# Editing a minibinder against an Acetobacter acetyltransferase

This site on the [ribosomal protein bS18]-alanine N-acetyltransferase of Acetobacter poses a mixed chemical problem: a nonpolar patch lies among glutamates and a few basic side chains. Covering such a surface means displacing water next to charges that are costly to bury.

Target sequence: MISFSDLMTSEKGSVFSPVFATLHATAFAETARWTEDAFTQLFATPGTEALLASVEEEPVGFILVRSVLDEAEILTLAVVPEWRRHGIARKLLQRLEQELDQKQVRKLFLEVSTTNTPAKKLYTSTGFITAGIRKRYYEDGSDAIVMAREITKA

Starting binder: GLNVKMAFPGLHKVSPKLRRRVLRDYMRAVLSAKNDEELKEKLKEWYEEYKDEVEEEIKRIESQ

This is the structural model for those sequences.
């Protein structure tokens, strides 16, 4: 059974930085990994929030977002490899949307590499649409696709 | 904020079974602690419980 944390903000969220960094490292190549200190610094910025997904108390994934006014940006989303294809990423997005709606956030956006086909499929399947392209955004010269989704009142 | 450094910087490298035990007990410590003092004590106990096993597993994996 998948369980979700409450939305974590500021100092409360930074206590989980070791968990976030470990989960992130299972999901991203070494050159793209974020350190524990990076997560702690992110939580020092107002508007930074996270949701953690667990299976029987075992952390298996998380989503990190930053909100400003009525908009929010997904900063990263990670699920450990052995729990992929169990709908955890989709459920994290659904739960995030519910929490952001309660905070009157109306737009959710992100950047994803044009070469990251699995992430593009996930975001497209959950209602994100292409809103722009940032040429040569990443260090390897690849472009970023800006994707966005409206959060509508139910 | 806690000064539990990157106590296990290579934790992602160990077997999924060990990583789950380590992270689950971390979560239990964080979620059960009633204040910062209790949290620090619980995390010290957590670190001492796992440090040798994690370090040995990382060393074993890196020597393969």
């Amino acid at each position: 059974m998948i369980s979700f944390s409450d939305l974590m903000t500021s100092e409360k969220g930074s206590v989980f930085s070791p968990v976030f960094a470990t989960l992130h490292a299972t999901a991203f190549a070494e050159t793209a990994r974020w350190t524990e200190d990076a997560f702690t610094q992110l939580f020092a910025t107002p508007g930074t929030e996270a949701l953690l997904a667990s299976v029987e108390e075992e952390p298996v994934g998380f989503i990190l977002v930053r909100s400003v006014l009525d908009e929010a940006e997904i900063l990263t989303l990670a699920v450990v490899p052995e729990w992929r294809r169990h709908g955890i990423a989709r459920k994290l997005l659904q739960r995030l949307e519910q929490e952001l709606d309660q905070k009157q956030v109306r737009k959710l956006f992100l950047e994803v590499s044009t070469t990251n086909t699995p992430a593009k499929k996930l975001y497209t399947s959950t209602g994100f649409i292409t809103a722009g392209i940032r040429k040569r955004y990443y260090e390897d010269g690849s472009d970023a696709i800006v994707m966005a989704r409206e959060i509508t009142k139910a | 904020g806690l000064n539990v450094k990157m106590a296990f910087p290579g934790l992602h490298k160990v077997s999924p079974k060990l990583r789950r035990r380590v992270l689950r007990d971390y979560m239990r410590a964080v979620l059960s602690a009633k204040n910062d003092e209790e949290l620090k004590e619980k995390l010290k106990e957590w670190y001492e419980e796992y440090k040798d096993e994690v370090e040995e597993e990382i060393k074993r994996i890196e020597s393969q």

All structures and effects on binding here are a prediction model's presumably reasonable guesses, and none is measured.

The binder's first helix crosses target V15, F16, V19 and P59 and reaches target E57, E58 and E82, while the preceding loop meets target T22 and R33. Each mutant is made from, and compared with, the template, meaning the best design so far. Residues belong to the binder unless marked as the target's.

## 1. H12Y

H12Y makes predicted binding much weaker. The loop histidine rests against target A25 and T26 and hydrogen-bonds to target R33. Tyrosine keeps a hydrogen bond there but loses target T26, suggesting that the larger ring fits less well despite new contacts elsewhere in the loop.

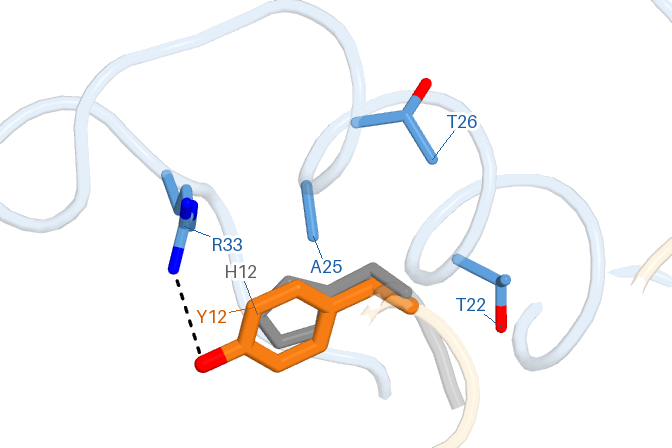
H12Y beside target A25, T26 and R33, with the old side chain gray, the new one orange and target residues blue. The close-ups each come from a single predicted structure, whose polar contacts are dashed; a bond that most other predictions lack is treated as absent in the text.

## 2. Y26H

Y26H underperforms badly in silico. In the first helix, tyrosine covers target P18 and V19 and hydrogen-bonds to the backbone of target V15. Histidine touches target F16 and V19 but loses that bond, probably for lack of reach.

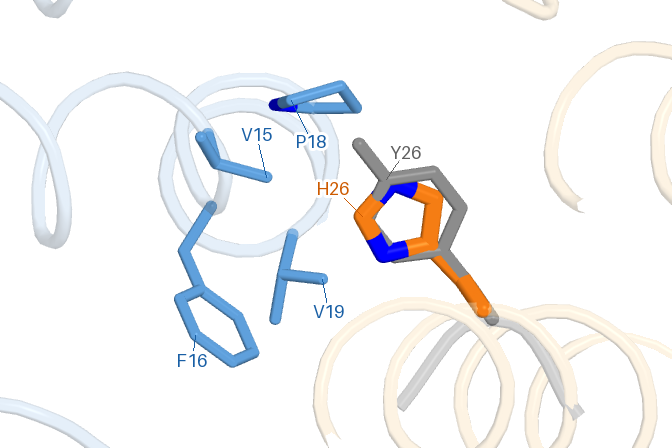
Y26H with target V15, F16, P18 and V19.

## 3. M27K

M27K is expected to hurt greatly. Methionine extends from the first helix onto target F16, L52 and P59, whereas the mutant cannot be placed reliably. The cost of bringing a charge into this nonpolar patch is a likely cause.

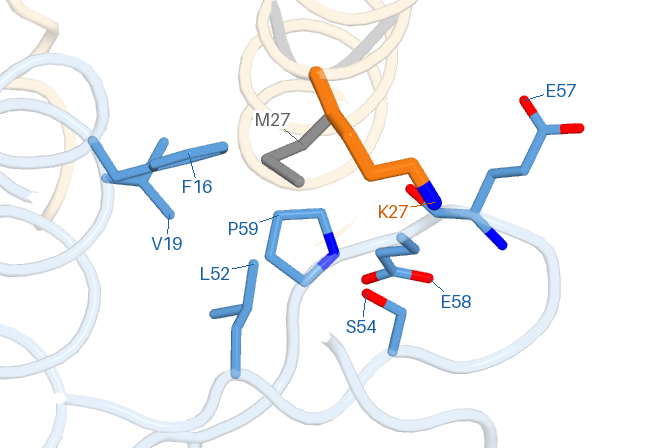
M27K laid onto the template's pose, near target F16, L52 and P59.

## 4. K5R+R20Y+Y26F

With K5R+R20Y+Y26F, predicted binding is far weaker, and no dependable pose emerges. Loop residue K5 only grazes target E36 in the template. The helix edits remove the charge that pairs with target E58 and E82 and the hydroxyl that bonds to target V15. Either loss could matter.

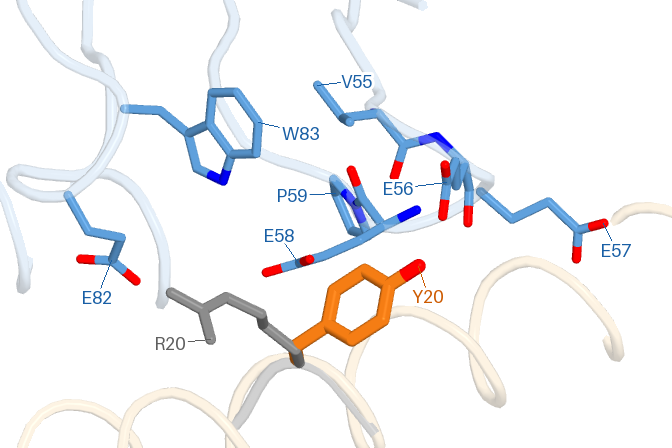
R20Y overlaid on the template's pose, near target E58 and E82.

## 5. L11V+R20K+Y26K

L11V+R20K+Y26K falls far below the template in silico, leaving the binder's placement uncertain. Valine shortens the loop side chain that meets target T22, K20 preserves a positive charge, and K26 gives up both ring and hydroxyl. Mutant 2 makes position 26 a suspect, but these edits are not separated.

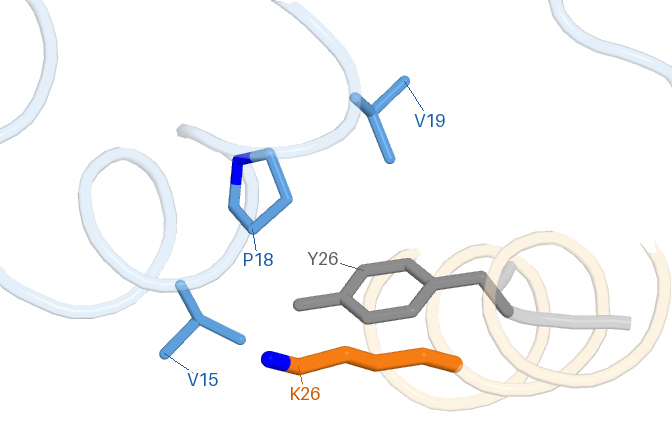
Y26K beside target V15, P18 and V19.

## 6. G1T

G1T leaves predicted binding about the same and is not kept. Neither residue makes a lasting target contact from this end of the chain.

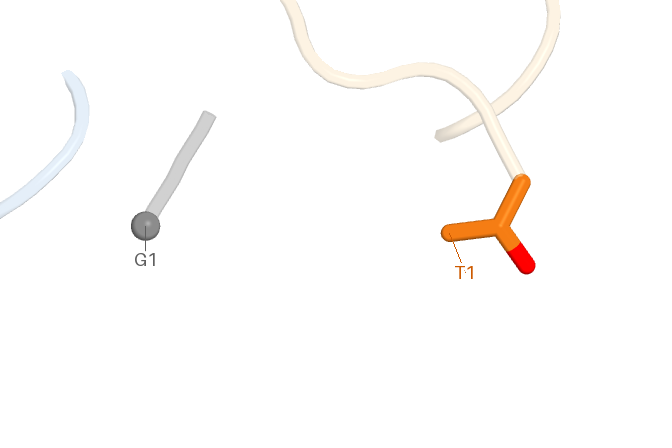
G1T, with the old binder laid onto the new pose and no target residue close enough to draw.

## 7. L23F

A large loss in predicted binding follows L23F. Leucine sits midway along the first helix against target V19, T22 and P59. Phenylalanine is also nonpolar, yet yields no convincing pose, so its rigid ring may be too bulky here.

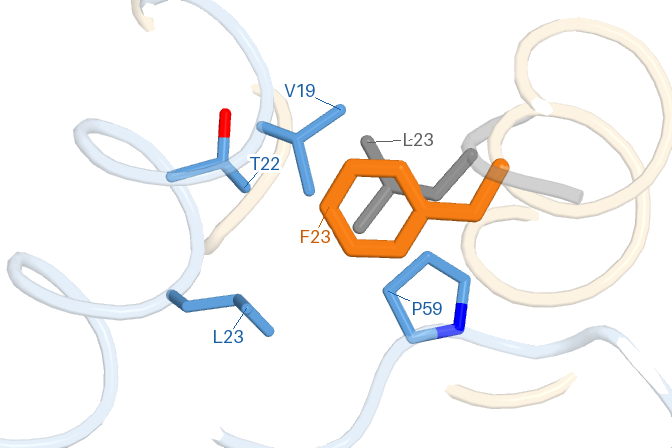
Binder edit L23F among target V19, T22, L23 and P59.

## 8. R19N

R19N is expected to hurt severely. Early in the first helix, arginine lies along target T22 and T26 and forms a salt bridge with target E82. Short, neutral asparagine only brushes the threonines and loses the bridge. A new pairing of R24 with target E58 apparently cannot compensate.

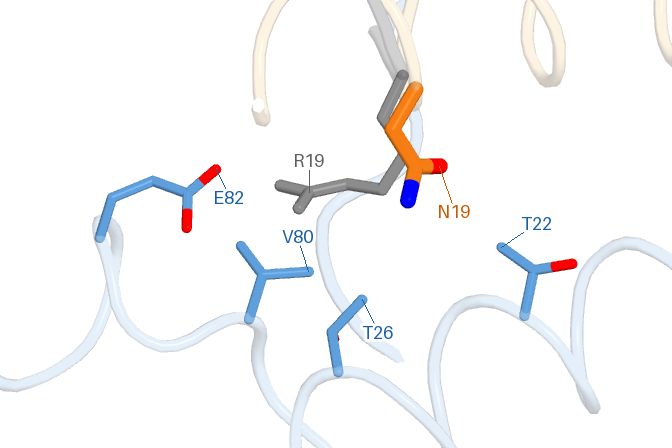
R19N with target T22, T26, V80 and E82.

## 9. G1E

G1E performs about level with the template in silico. Like glycine and threonine, glutamate finds no steady partner on the target. The starting design remains the template.

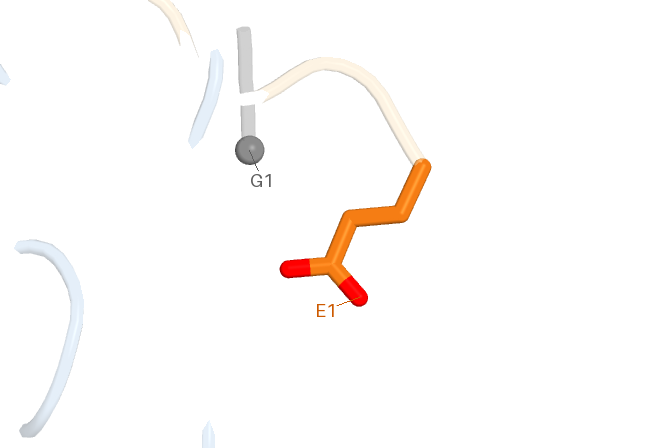
G1E, with the old binder overlaid on the new pose and no target residue within drawing range.

## 10. V30A+E38D+I58L

V30A+E38D+I58L outperforms the template in silico, and all three edits carry forward. In the first helix, V30 touches target V15 and F16. Alanine keeps only the latter, while L39 of the second helix now meets target V15, perhaps using the freed space. Positions 38 and 58, also in the second helix, have no lasting target contact before or after. No single edit can be credited.

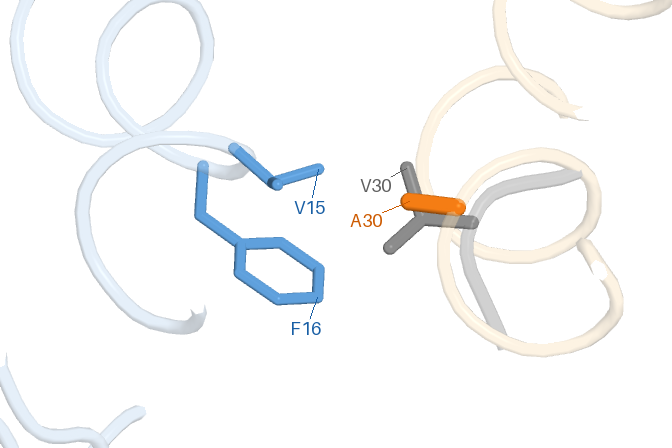
V30A beside target V15 and F16.

## 11. L31D

Predicted binding is stronger with L31D, which joins the template. Late in the first helix, leucine's contact with target F16 gives way to a salt bridge with target K12. This position seems to lie at the patch's rim, where a complementary charge can serve better than hydrocarbon. Elsewhere, R19 reaches target V80, R24 touches target E58, and R20 regains its bridge to target E82.

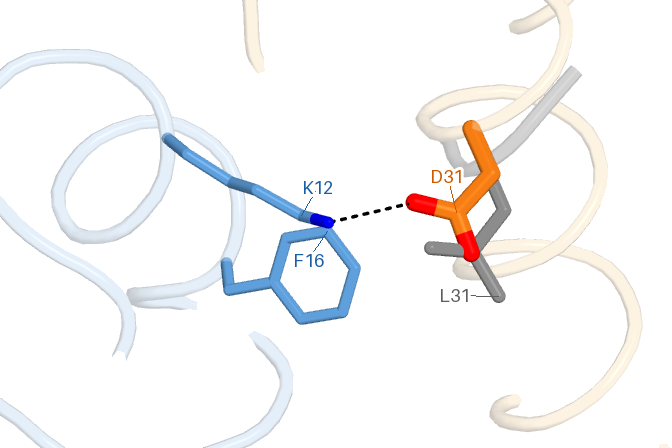
L31D with target K12 and F16.

## 12. R19Y

R19Y underperforms in silico. Tyrosine stays against target T26 but loses target T22 and V80, and a hydrogen bond replaces the salt bridge to target E82. A neutral hydroxyl is probably a poorer partner for that carboxylate. L39 also leaves target V15.

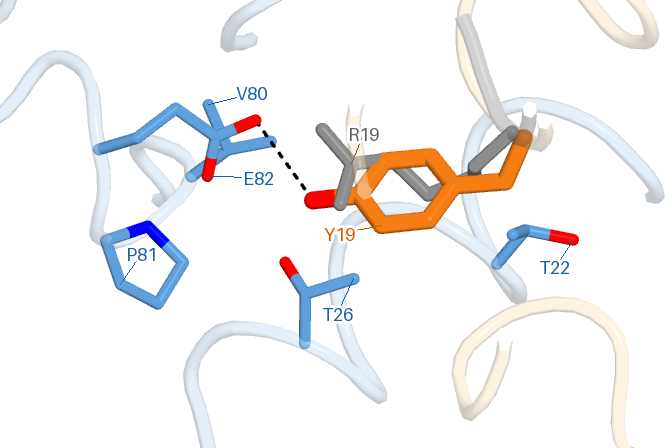
R19Y near target T22, T26, V80 and E82.

## 13. L2Y

L2Y weakens predicted binding. The loop leucine only skims target E11, tyrosine has no steady contact, and M6 gains a backbone hydrogen bond to target E36. These contacts do not explain the decline.

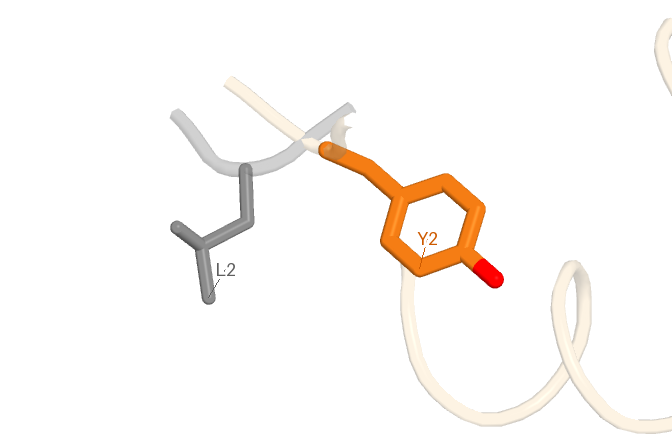
L2Y, with no target residue near enough to show.

## 14. M27V

M27V is expected to help and enters the template. Methionine spans target F16, V19, L52 and P59, while valine touches only target F16. Binder L23 gains contact with target L23, and R24 loses a salt bridge to target E58. The reason for the gain is unclear, though a compact nonpolar residue may let the helix settle better without the charge that lysine brings.

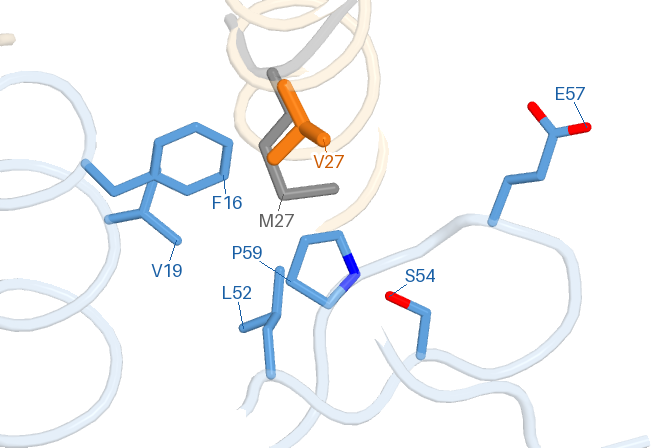
M27V among target F16, V19, L52 and P59.

## 15. R19F

R19F leaves predicted binding far weaker. Phenylalanine retains the contacts with target T22, T26 and V80 but offers target E82 no polar partner. Together with the asparagine and tyrosine mutants, this points to the salt bridge as a key part of arginine's contribution.

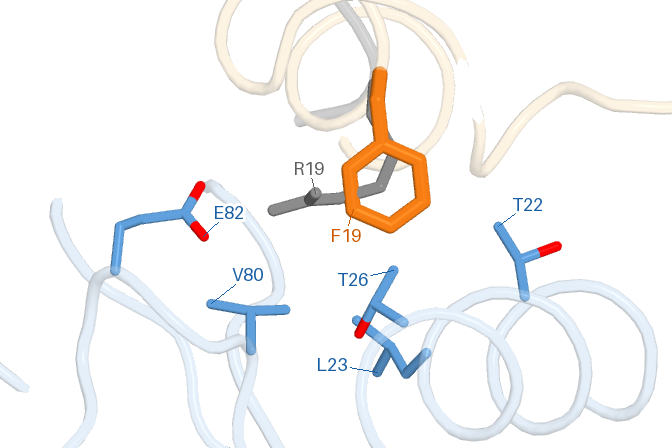
R19F beside target T22, T26, V80 and E82.

## 16. R20E

In silico, R20E underperforms by a wide margin. Arginine bridges from the first helix to target E58 and E82. Glutamate still touches target E58 but sets a negative charge near both carboxylates, presumably turning attraction into repulsion.

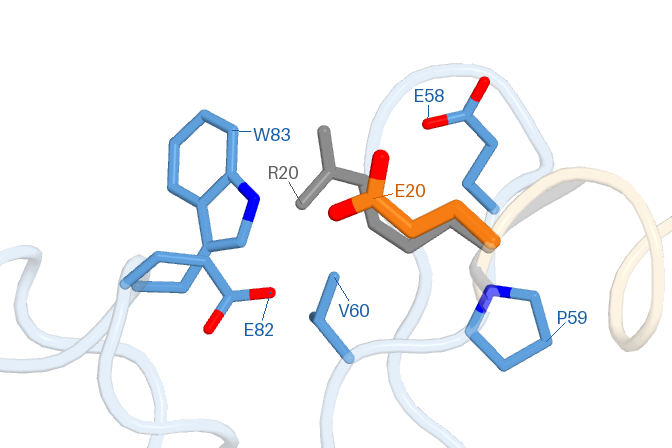
R20E with target E58, P59, E82 and W83.

## 17. L2S+L11R+R28K

L2S+L11R+R28K is expected to hurt substantially. In the loop, serine loses the backbone hydrogen bond that L2 now makes to target S14. L11 rests on target T22, whereas arginine hydrogen-bonds to it and to the backbone of target P18, lies against that proline, and pairs with target E36. In the first helix, K28 loses arginine's salt bridge to target E57. The losses may outweigh the gains, or R11 itself may be costly to accommodate.

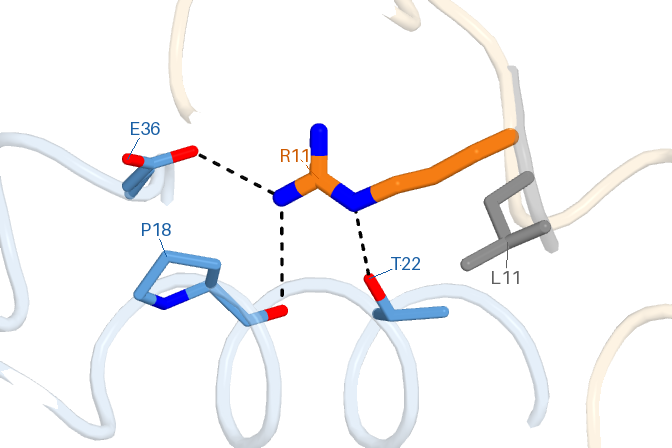
L11R near target P18, T22 and E36.

## What this target wants from a binder

The best design is mutant 14, carrying M27V+V30A+L31D+E38D+I58L. Its predicted binding is much stronger than the starting design's, and its interface is modelled with confidence.

Final binder: GLNVKMAFPGLHKVSPKLRRRVLRDYVRAADSAKNDEDLKEKLKEWYEEYKDEVEEELKRIESQ

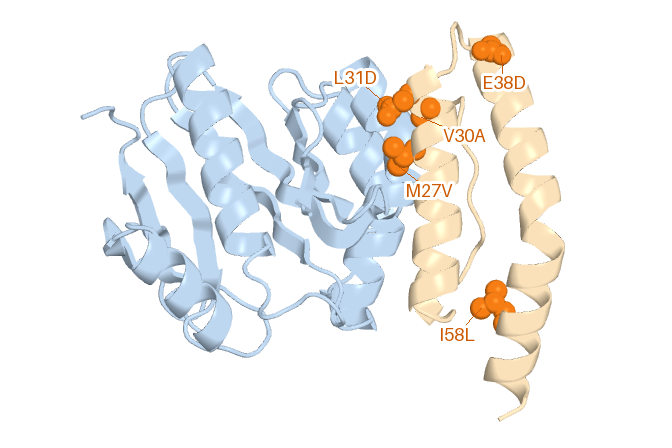
The final complex, with the target pale blue, the binder pale orange and side chains that differ from the start as orange spheres.

The predictions favor a helix with a modestly sized nonpolar center and complementary charges around it. At the center, they favor leucine at 23 against target V19, T22, L23 and P59, and tyrosine at 26, which combines ring packing with a hydrogen bond to the target V15 backbone. Compact V27 and A30 meet target F16, although alanine is tested only alongside other edits.

At the edges, they favor arginines at 19 and 20 facing target E82 and E58, and aspartate at 31 facing target K12. R24 and R28 line target E57, L39 covers target V15, and the loop adds L11 on target T22 and H12 by target R33.

The predictions argue against removing the charge at 19, reversing it at 20, placing lysine at 27, shortening Y26 to histidine, or using larger aromatics at 2, 12 or 23. Position 1 appears indifferent to the edits tried.